The target was a lipocalin-like domain-containing protein from Chitinophagaceae.

Target sequence: MKTASRLLALLCLCALFSCRAEPVDYNDNTAAYLTMGQWKVRECVGDGVPAADLTAYSLQFTNDGHFTARRNGQVLEGNWDLRRHPDGQSLQLRLDDSNNELAPVSNTWSLRYSDPNELKLERSGAALHLGRP

Starting minibinder sequence: QDEFANMPVSAEFFDKVKAEYREKYPELFEDEDEEEIFSREDNAKFVKYLQKKYIEEQRKEEEEEEEEEQ

This is the structural model for those sequences.
């Protein structure tokens, strides 16, 4: 009957209370996570991602908005910008030169999860996971 | 260079240190309307504070192991 629908609405309210305690509200720590040490590409999958072994790269983000990606003697450089939106955060990564195998990383990513040891980034058709070395 | 590049902190330790930092410098946490400029310069200071606390905690754990040792 219609009473069951009202009970369902109350259950949704309880779920909203649970969601209000979720970590999305304090992703203001992500800049600290990004800049407090090196990162390793743990996984990069999706459209346009090359077959190259991207897990060989380490990334370092600095507080001036610069980042470097290193593989042995190779150094690739770019800029990062972390932005807050009403519905979450995005991390913009832009390589100075996109003529390389990291070109798929040079994009704007939605931040799905961050803690001191993991970053999980998404965009339409792709996912990028960073971890510690 | 520093050892901060390999600093495996737990989420609990990070949260603890940030709470301590907020108590020391509450004025940095009152105005959150523009995070880019504020978070970059103040982020660098916080990250240095975090590194210092991480190193102190490692030394404290070593000293406690010695005292507990038998």
């Amino acid at each position: 009957m219609k009473t069951a629908s009202r009970l369902l609405a109350l259950l949704c309210l309880c779920a909203l209370f649970s969601c209000r305690a979720e970590p999305v509200d304090y992703n203001d720590n992500t800049a600290a996570y990004l800049t407090m040490g090196q990162w390793k590409v743990r996984e990069c999958v999706g459209d346009g991602v090359p077959a190259a072994d991207l897990t060989a790269y380490s990334l370092q983000f600095t507080n001036d908005g610069h980042f470097t990606a290193r593989r042995n003697g190779q150094v690739l450089e770019g800029n990062w910008d972390l932005r807050r939106h009403p519905d979450g955060q995005s991390l913009q990564l832009r390589l100075d030169d996109s003529n390389n195998e990291l070109a798929p990383v040079s994009n704007t990513w939605s931040l799905r999860y961050s803690d001191p040891n993991e970053l999980k980034l998404e965009r339409s058709g792709a996912a990028l996971h960073l971890g510690r070395p | 260079q520093d050892e901060f590049a390999n600093m495996p902190v737990s989420a609990e330790f990070f949260d603890k240190v940030k709470a301590e930092y907020r108590e020391k410098y509450p004025e940095l946490f009152e105005d959150e309307d523009e995070e880019e400029i504020f978070s970059r310069e103040d982020n660098a200071k916080f990250v240095k504070y975090l590194q210092k606390k991480y190193i102190e905690e490692q030394r404290k754990e070593e000293e406690e192991e010695e005292e507990e040792e038998q």

All structures and binding effects described here were computed, and none should be taken as an experimental result.

With Phe4Trp/Phe14Met/Glu32Asp in the binder, the complex was predicted to weaken, and no reliable binding mode emerged. In the parent, Phe4 had rested on target Met36 and Gly37, while Phe14, in the first helix, had lain against target Asn29, Ala32, Tyr33, Met36 and Pro116. Binder Glu32 had made no lasting contact. The two aromatic replacements were therefore the likelier causes, although neither was isolated.

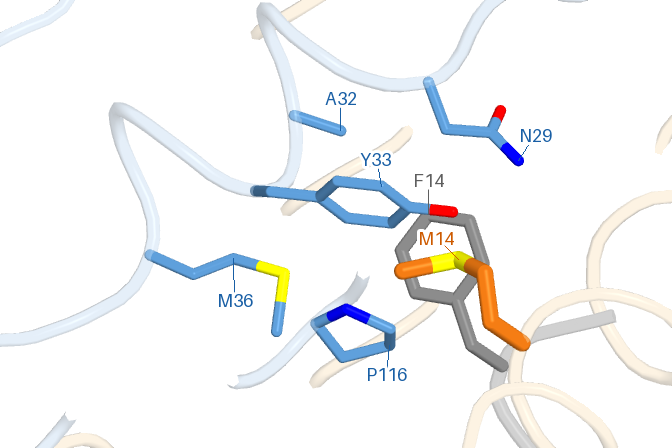
Phe14Met, with the old side chain in gray, the new one in orange and target Asn29, Ala32, Tyr33, Met36 and Pro116 in blue. These views use one predicted model apiece and draw its polar contacts as dashes; the text counts only contacts that most of the models share.

The Glu32Arg variant showed essentially unchanged predicted binding and was not retained. The binder shifted on the target, but neither side chain at this loop position engaged it consistently, which probably explained why charge reversal mattered so little.

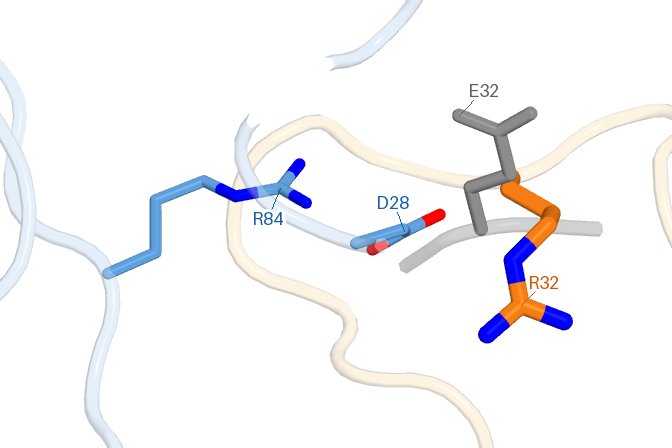
Glu32Arg, shown with target Asp28 and Arg84.

Phe14Leu was likely a setback for binding. The binder adopted a different orientation, in which Leu14 touched target Pro116, Asn117 and Arg132 and had left Asn29, Ala32, Tyr33 and Met36. This single mutation suggested that hydrophobicity alone was insufficient, and that the broad, flat phenyl ring helped seat the first helix.

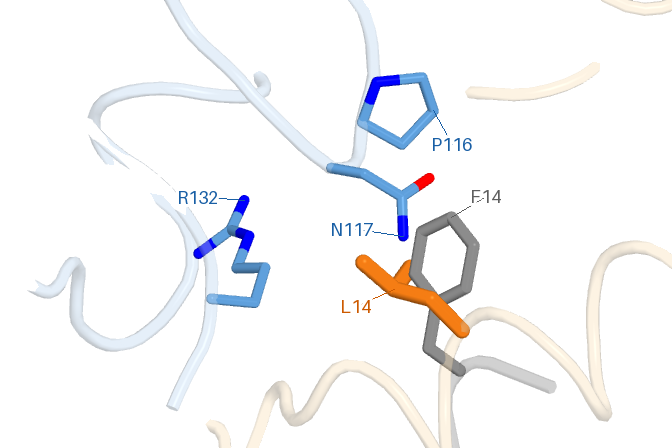
Phe14Leu near target Pro116, Asn117 and Arg132, with the old binder laid onto the new pose.

Introduced into the parent, Phe4Met/Asn6Arg/Glu36Asp produced a predicted loss in binding. In the binder's middle loop, Asp36 escaped the proximity of Glu36 to the like-charged target Asp81, contacted target Asp28 and formed a salt bridge with target Arg84. However, Met4 only grazed target Met36, binder Met7 lost its packing there, and Arg6 gave up a marginal contact with target Pro133. The poorer hydrophobic packing may have outweighed the new ion pair.

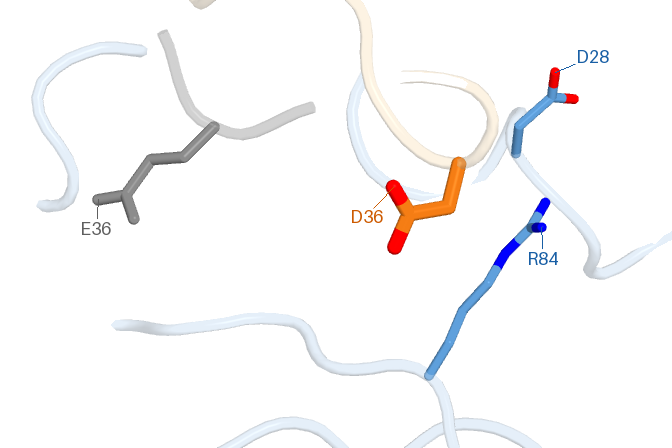
Glu36Asp near target Asp28 and Arg84, with the old binder laid onto the new pose.

The Pro8Gln candidate was predicted to bind far more tightly and became the parent. Pro8 had merely brushed target Asn117, whereas Gln8 packed against target Arg132. Binder Gln51 also gained a hydrogen bond to the backbone of target Met36, although Phe4 lost its contact with that residue. A longer side chain and release from proline's backbone constraint may both have helped the N-terminal loop settle.

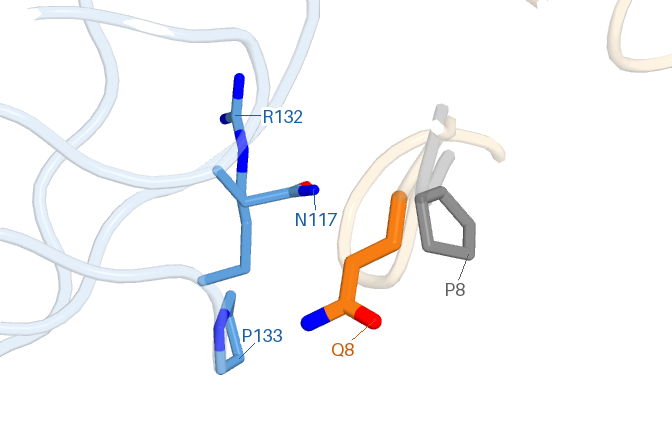
Pro8Gln, shown with target Asn117, Arg132 and Pro133.

Owing to Ala11Phe/Lys18His/Asn43Trp, the modelled complex weakened greatly and lacked a dependable arrangement. Ala11 had touched target Pro116, and Lys18 had hydrogen-bonded to target Asn29. Asn43, in the third helix, had bonded to target Thr35 and Asn63 and to the backbone of target Ala31 and Ala32. A bulky indole would be unlikely to reproduce that compact amide network, but the three effects could not be separated.

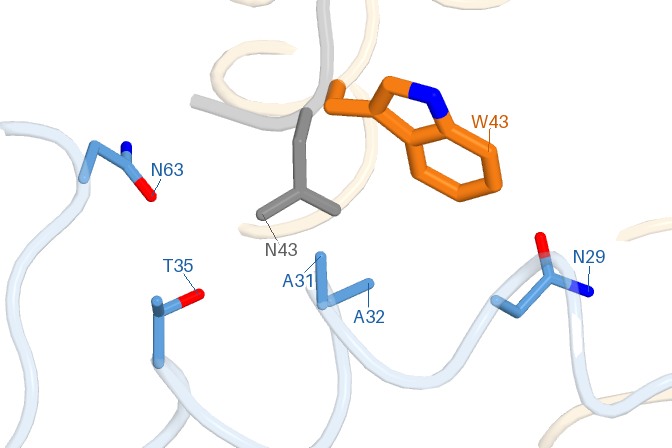
Asn43Trp, shown with target Asn29, Ala31, Ala32, Thr35 and Asn63.

The Asn6Asp/Ala11Leu/Phe14Lys/Val47Ile variant showed sharply reduced predicted binding, with no credible placement on the target. Lys14 substituted a flexible, charged chain for the ring that had covered a largely nonpolar patch. Leu11 and Ile47 added bulk where the parent had met target Pro116 and target Ala32 and Met36, respectively, while Asn6 had been peripheral. Loss of Phe14 was a plausible, unproven cause.

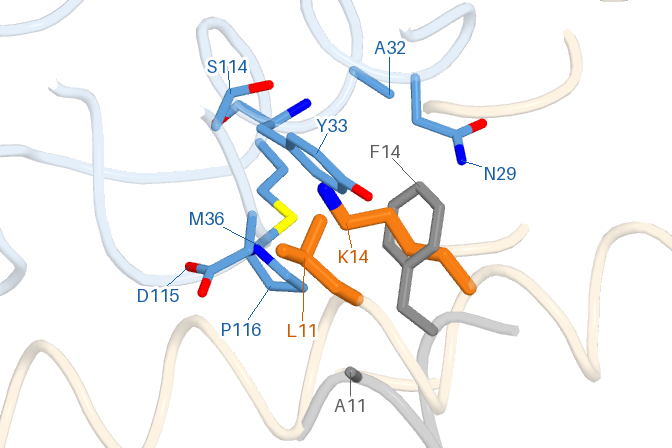
Phe14Lys and Ala11Leu laid onto the earlier design's pose, near target Asn29, Ala32, Tyr33, Met36 and Pro116.

Ser10Tyr/Phe14Ile/Glu34Asp was likely a major setback, and its binding mode was again unresolved. Ser10 had scarcely reached target Pro116, and Glu34 had no regular partner. Branched Ile14 probably could not cover the surface occupied by phenylalanine, consistent with the leucine result, although the larger Tyr10 may also have interfered.

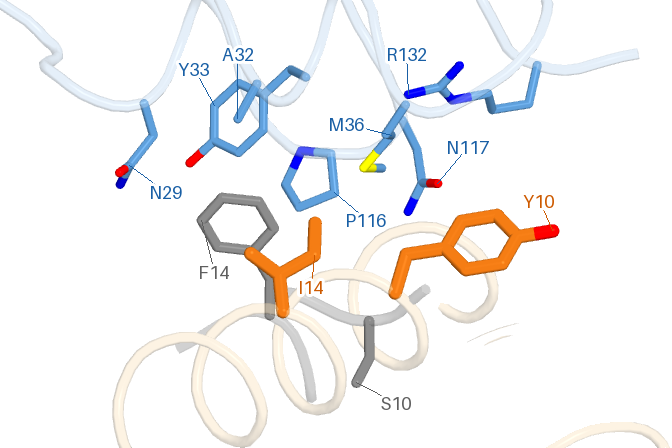
Phe14Ile and Ser10Tyr laid onto the earlier design's pose, near target Asn29, Ala32, Tyr33, Met36, Pro116 and Asn117.

In the same parent, Ala5Trp produced a predicted loss in binding. The methyl group of Ala5 had packed against target Gln38, whereas Trp5 found no stable contact. This part of the loop apparently suited a small side chain and offered no useful site for a large ring.

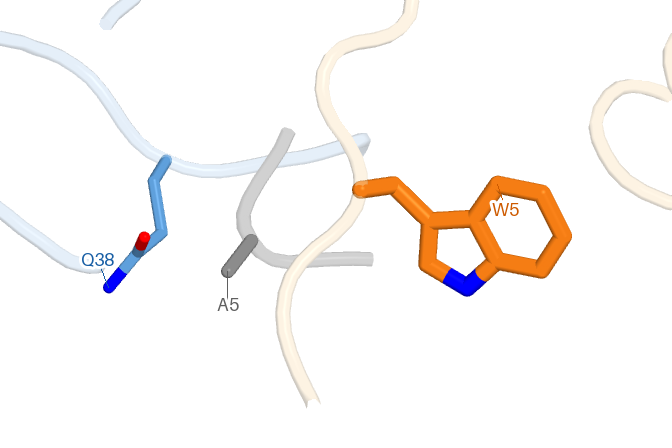
Ala5Trp, shown with target Gln38.

The Ala11Lys/Tyr21Phe/Glu30Ala/Asp42Arg candidate was expected to bind more tightly and was carried forward. Binder Asp42 had lacked a partner, but Arg42 formed a salt bridge with target Asp28. Lys11 preserved the contact with target Pro116, and positions 21 and 30 remained disengaged. Binder Phe38 gained packing on target Trp80, while binder Arg40 traded its bonds to target Trp80 and Asp81 for a backbone hydrogen bond to target Asn63. Asn43 lost its bond to the backbone of target Ala31. Better charge complementarity with this acidic surface was a reasonable explanation, though no single mutation could be credited.

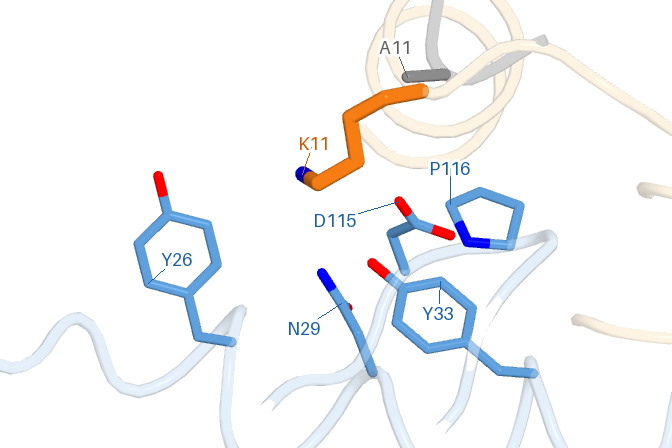
Ala11Lys, shown with target Tyr26, Asn29, Tyr33, Asp115 and Pro116.

With Phe38Gln, the complex was predicted to hold about as well as before, and the parent was kept. Gln38 lost the packing that phenylalanine had made on target Ala31 and Trp80, and binder Glu36 came near the like-charged target Asp81. These unfavorable-looking changes did not explain the neutral result.

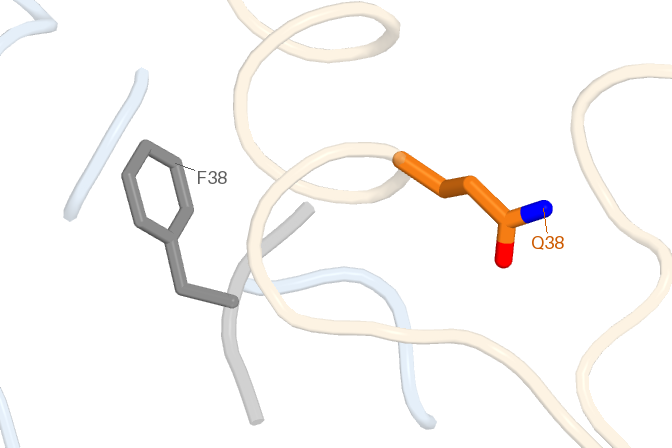
Phe38Gln, with the old binder laid onto the new pose and no target residue close enough to be drawn.

The Gln8Arg/Glu63Gly/Glu64Gly variant showed no clear change in predicted binding and was not adopted. Arg8 still packed on target Arg132, although it brought positive charge near the target's own Arg42. Binder positions 63 and 64 made no steady contact before or after. Position 8 thus appeared to accept more than one long, polar side chain.

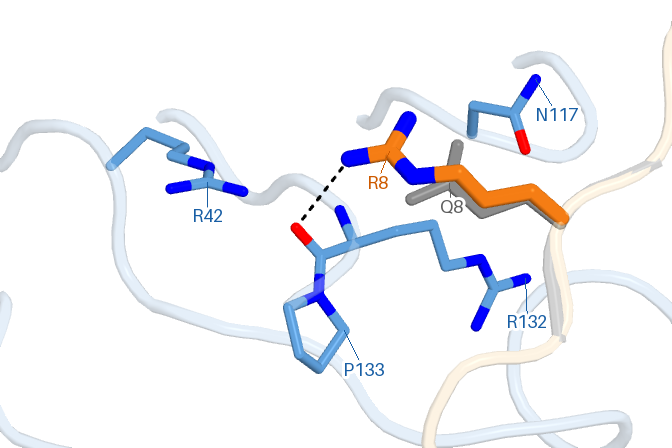
Gln8Arg, shown with target Arg42, Asn117, Arg132 and Pro133.

Arg22Lys/Phe29Tyr/Glu32Pro was likely an improvement in binding, and this candidate became the parent. None of the three original residues had steadily touched the target, and among the replacements only Tyr29 did so, lightly, at target Asp28. Binder Glu36, however, gained a backbone-to-backbone hydrogen bond with target Asn27. The effect may have been indirect, perhaps through Pro32 stiffening the middle loop, but this was not tested separately.

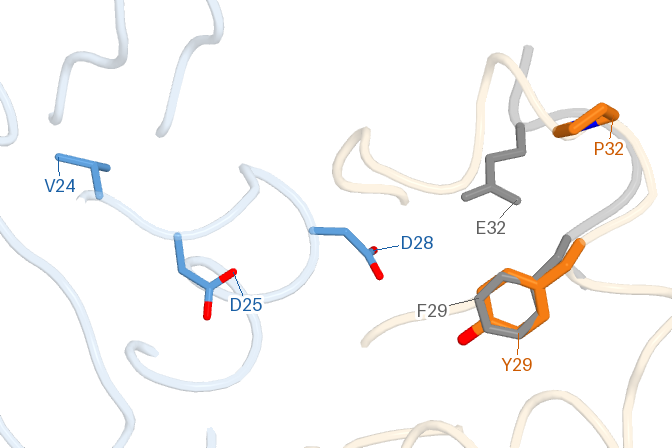
Glu32Pro and Phe29Tyr, shown with target Val24, Asp25 and Asp28.

Introduced into this parent, Glu36Arg produced a predicted loss in binding. Glu36 had packed on target Tyr26 and paired its backbone with those of target Asn27 and Asp28, whereas Arg36 held no contact. Neighboring Ile37 left target Arg84, and Phe38 lost its packing and backbone bond to target Asn27. Binder Val9 and Phe14 gained contact with target Met36, and Arg40 bonded to the backbone of target Asp64, evidently without compensating. Despite the nearby acidic residues, positive charge here seemed less valuable than the loop's fit.

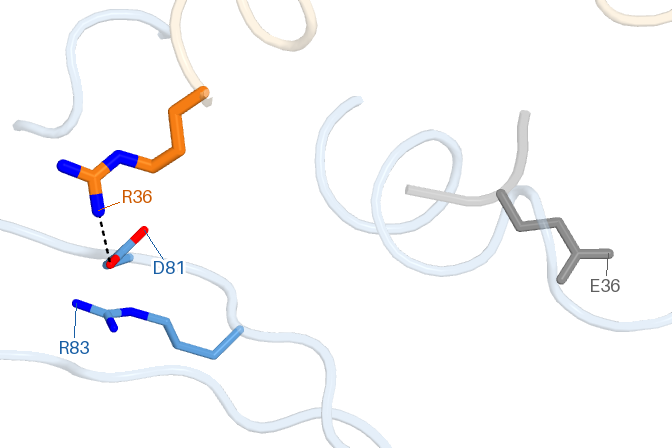
Glu36Arg near target Asp81 and Arg83, with the old binder laid onto the new pose.

The Asp2Tyr/Ser39Ala/Arg40Ala/Phe46Leu candidate was predicted to bind far more loosely. Ala40 kept a backbone hydrogen bond to target Asn63 but lacked the one made by the arginine side chain, and Leu46 only skimmed target Ala32, on which Phe46 had packed. Positions 2 and 39 lost faint contacts. Binder Lys11, which in the parent formed a salt bridge with target Asp25 and a hydrogen bond with target Tyr33, lost both, and Glu36 left target Tyr26. Added packing by binder Phe14, Lys18 and Asn43 apparently did not offset these dispersed losses.

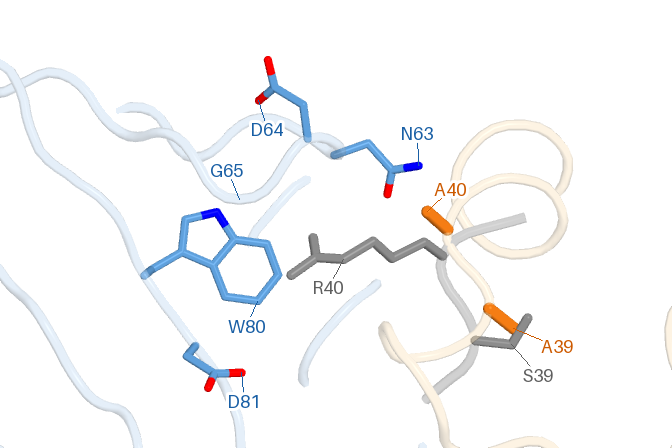
Arg40Ala and Ser39Ala, shown with target Asn63, Asp64, Gly65, Trp80 and Asp81.

Owing to Lys11His/Phe14Leu/Arg40Lys/Leu50Asp, the predicted complex weakened severely and could not be placed with confidence. His11 lacked the reach and dependable charge of the lysine paired with target Asp25, and Lys40 replaced the guanidinium bonded to target Asn63. Leu14 repeated a mutation that had been unfavorable alone, while Asp50 put a charge where leucine had packed on target Met36. Any of these could have contributed.

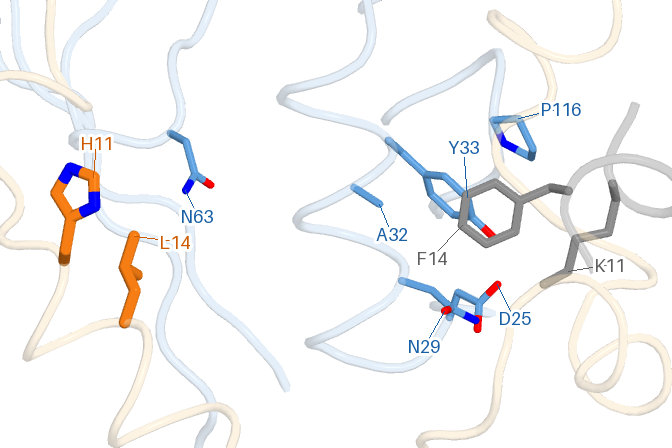
Phe14Leu and Lys11His laid onto the earlier design's pose, near target Asp25, Asn29, Ala32, Tyr33 and Pro116.

The best design carried Pro8Gln/Ala11Lys/Tyr21Phe/Arg22Lys/Phe29Tyr/Glu30Ala/Glu32Pro/Asp42Arg. It was predicted to bind far better than the starting minibinder, with a confidently modelled interface.

Final sequence: QDEFANMQVSKEFFDKVKAEFKEKYPELYADPDEEEIFSRERNAKFVKYLQKKYIEEQRKEEEEEEEEEQ

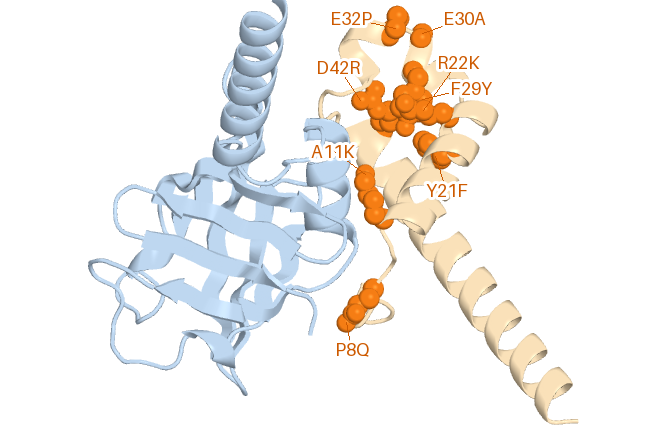
The final complex, with the target in pale blue, the binder in pale orange and side chains differing from the start as orange spheres.

Overall, the predictions favored nonpolar coverage of target Ala32, Tyr33, Met36 and Pro116 by binder Phe14, Phe46, Val47 and Leu50, with Asn43 supplying a compact hydrogen-bonding group toward target Ala32, Thr35 and Asn63. Around this core, binder Lys11, Lys18 and Arg42 offered long, basic side chains to target Asp25 and Asp28, and Arg40 bonded to target Asn63, although none of these was tested alone. The N-terminal loop did best with a small residue at position 5 and glutamine or arginine at position 8, beside target Arg132. In the middle loop, the models favored retaining Glu36 and its backbone pairing with target Asn27 and Asp28, whereas positions 32 and 38 tolerated change. The clearest mutations to avoid were Phe14Leu, Ala5Trp and Glu36Arg, and every candidate that replaced Phe14 fared worse. Bulk at position 43 and charge at position 50 were also suspect, though only from combined mutations.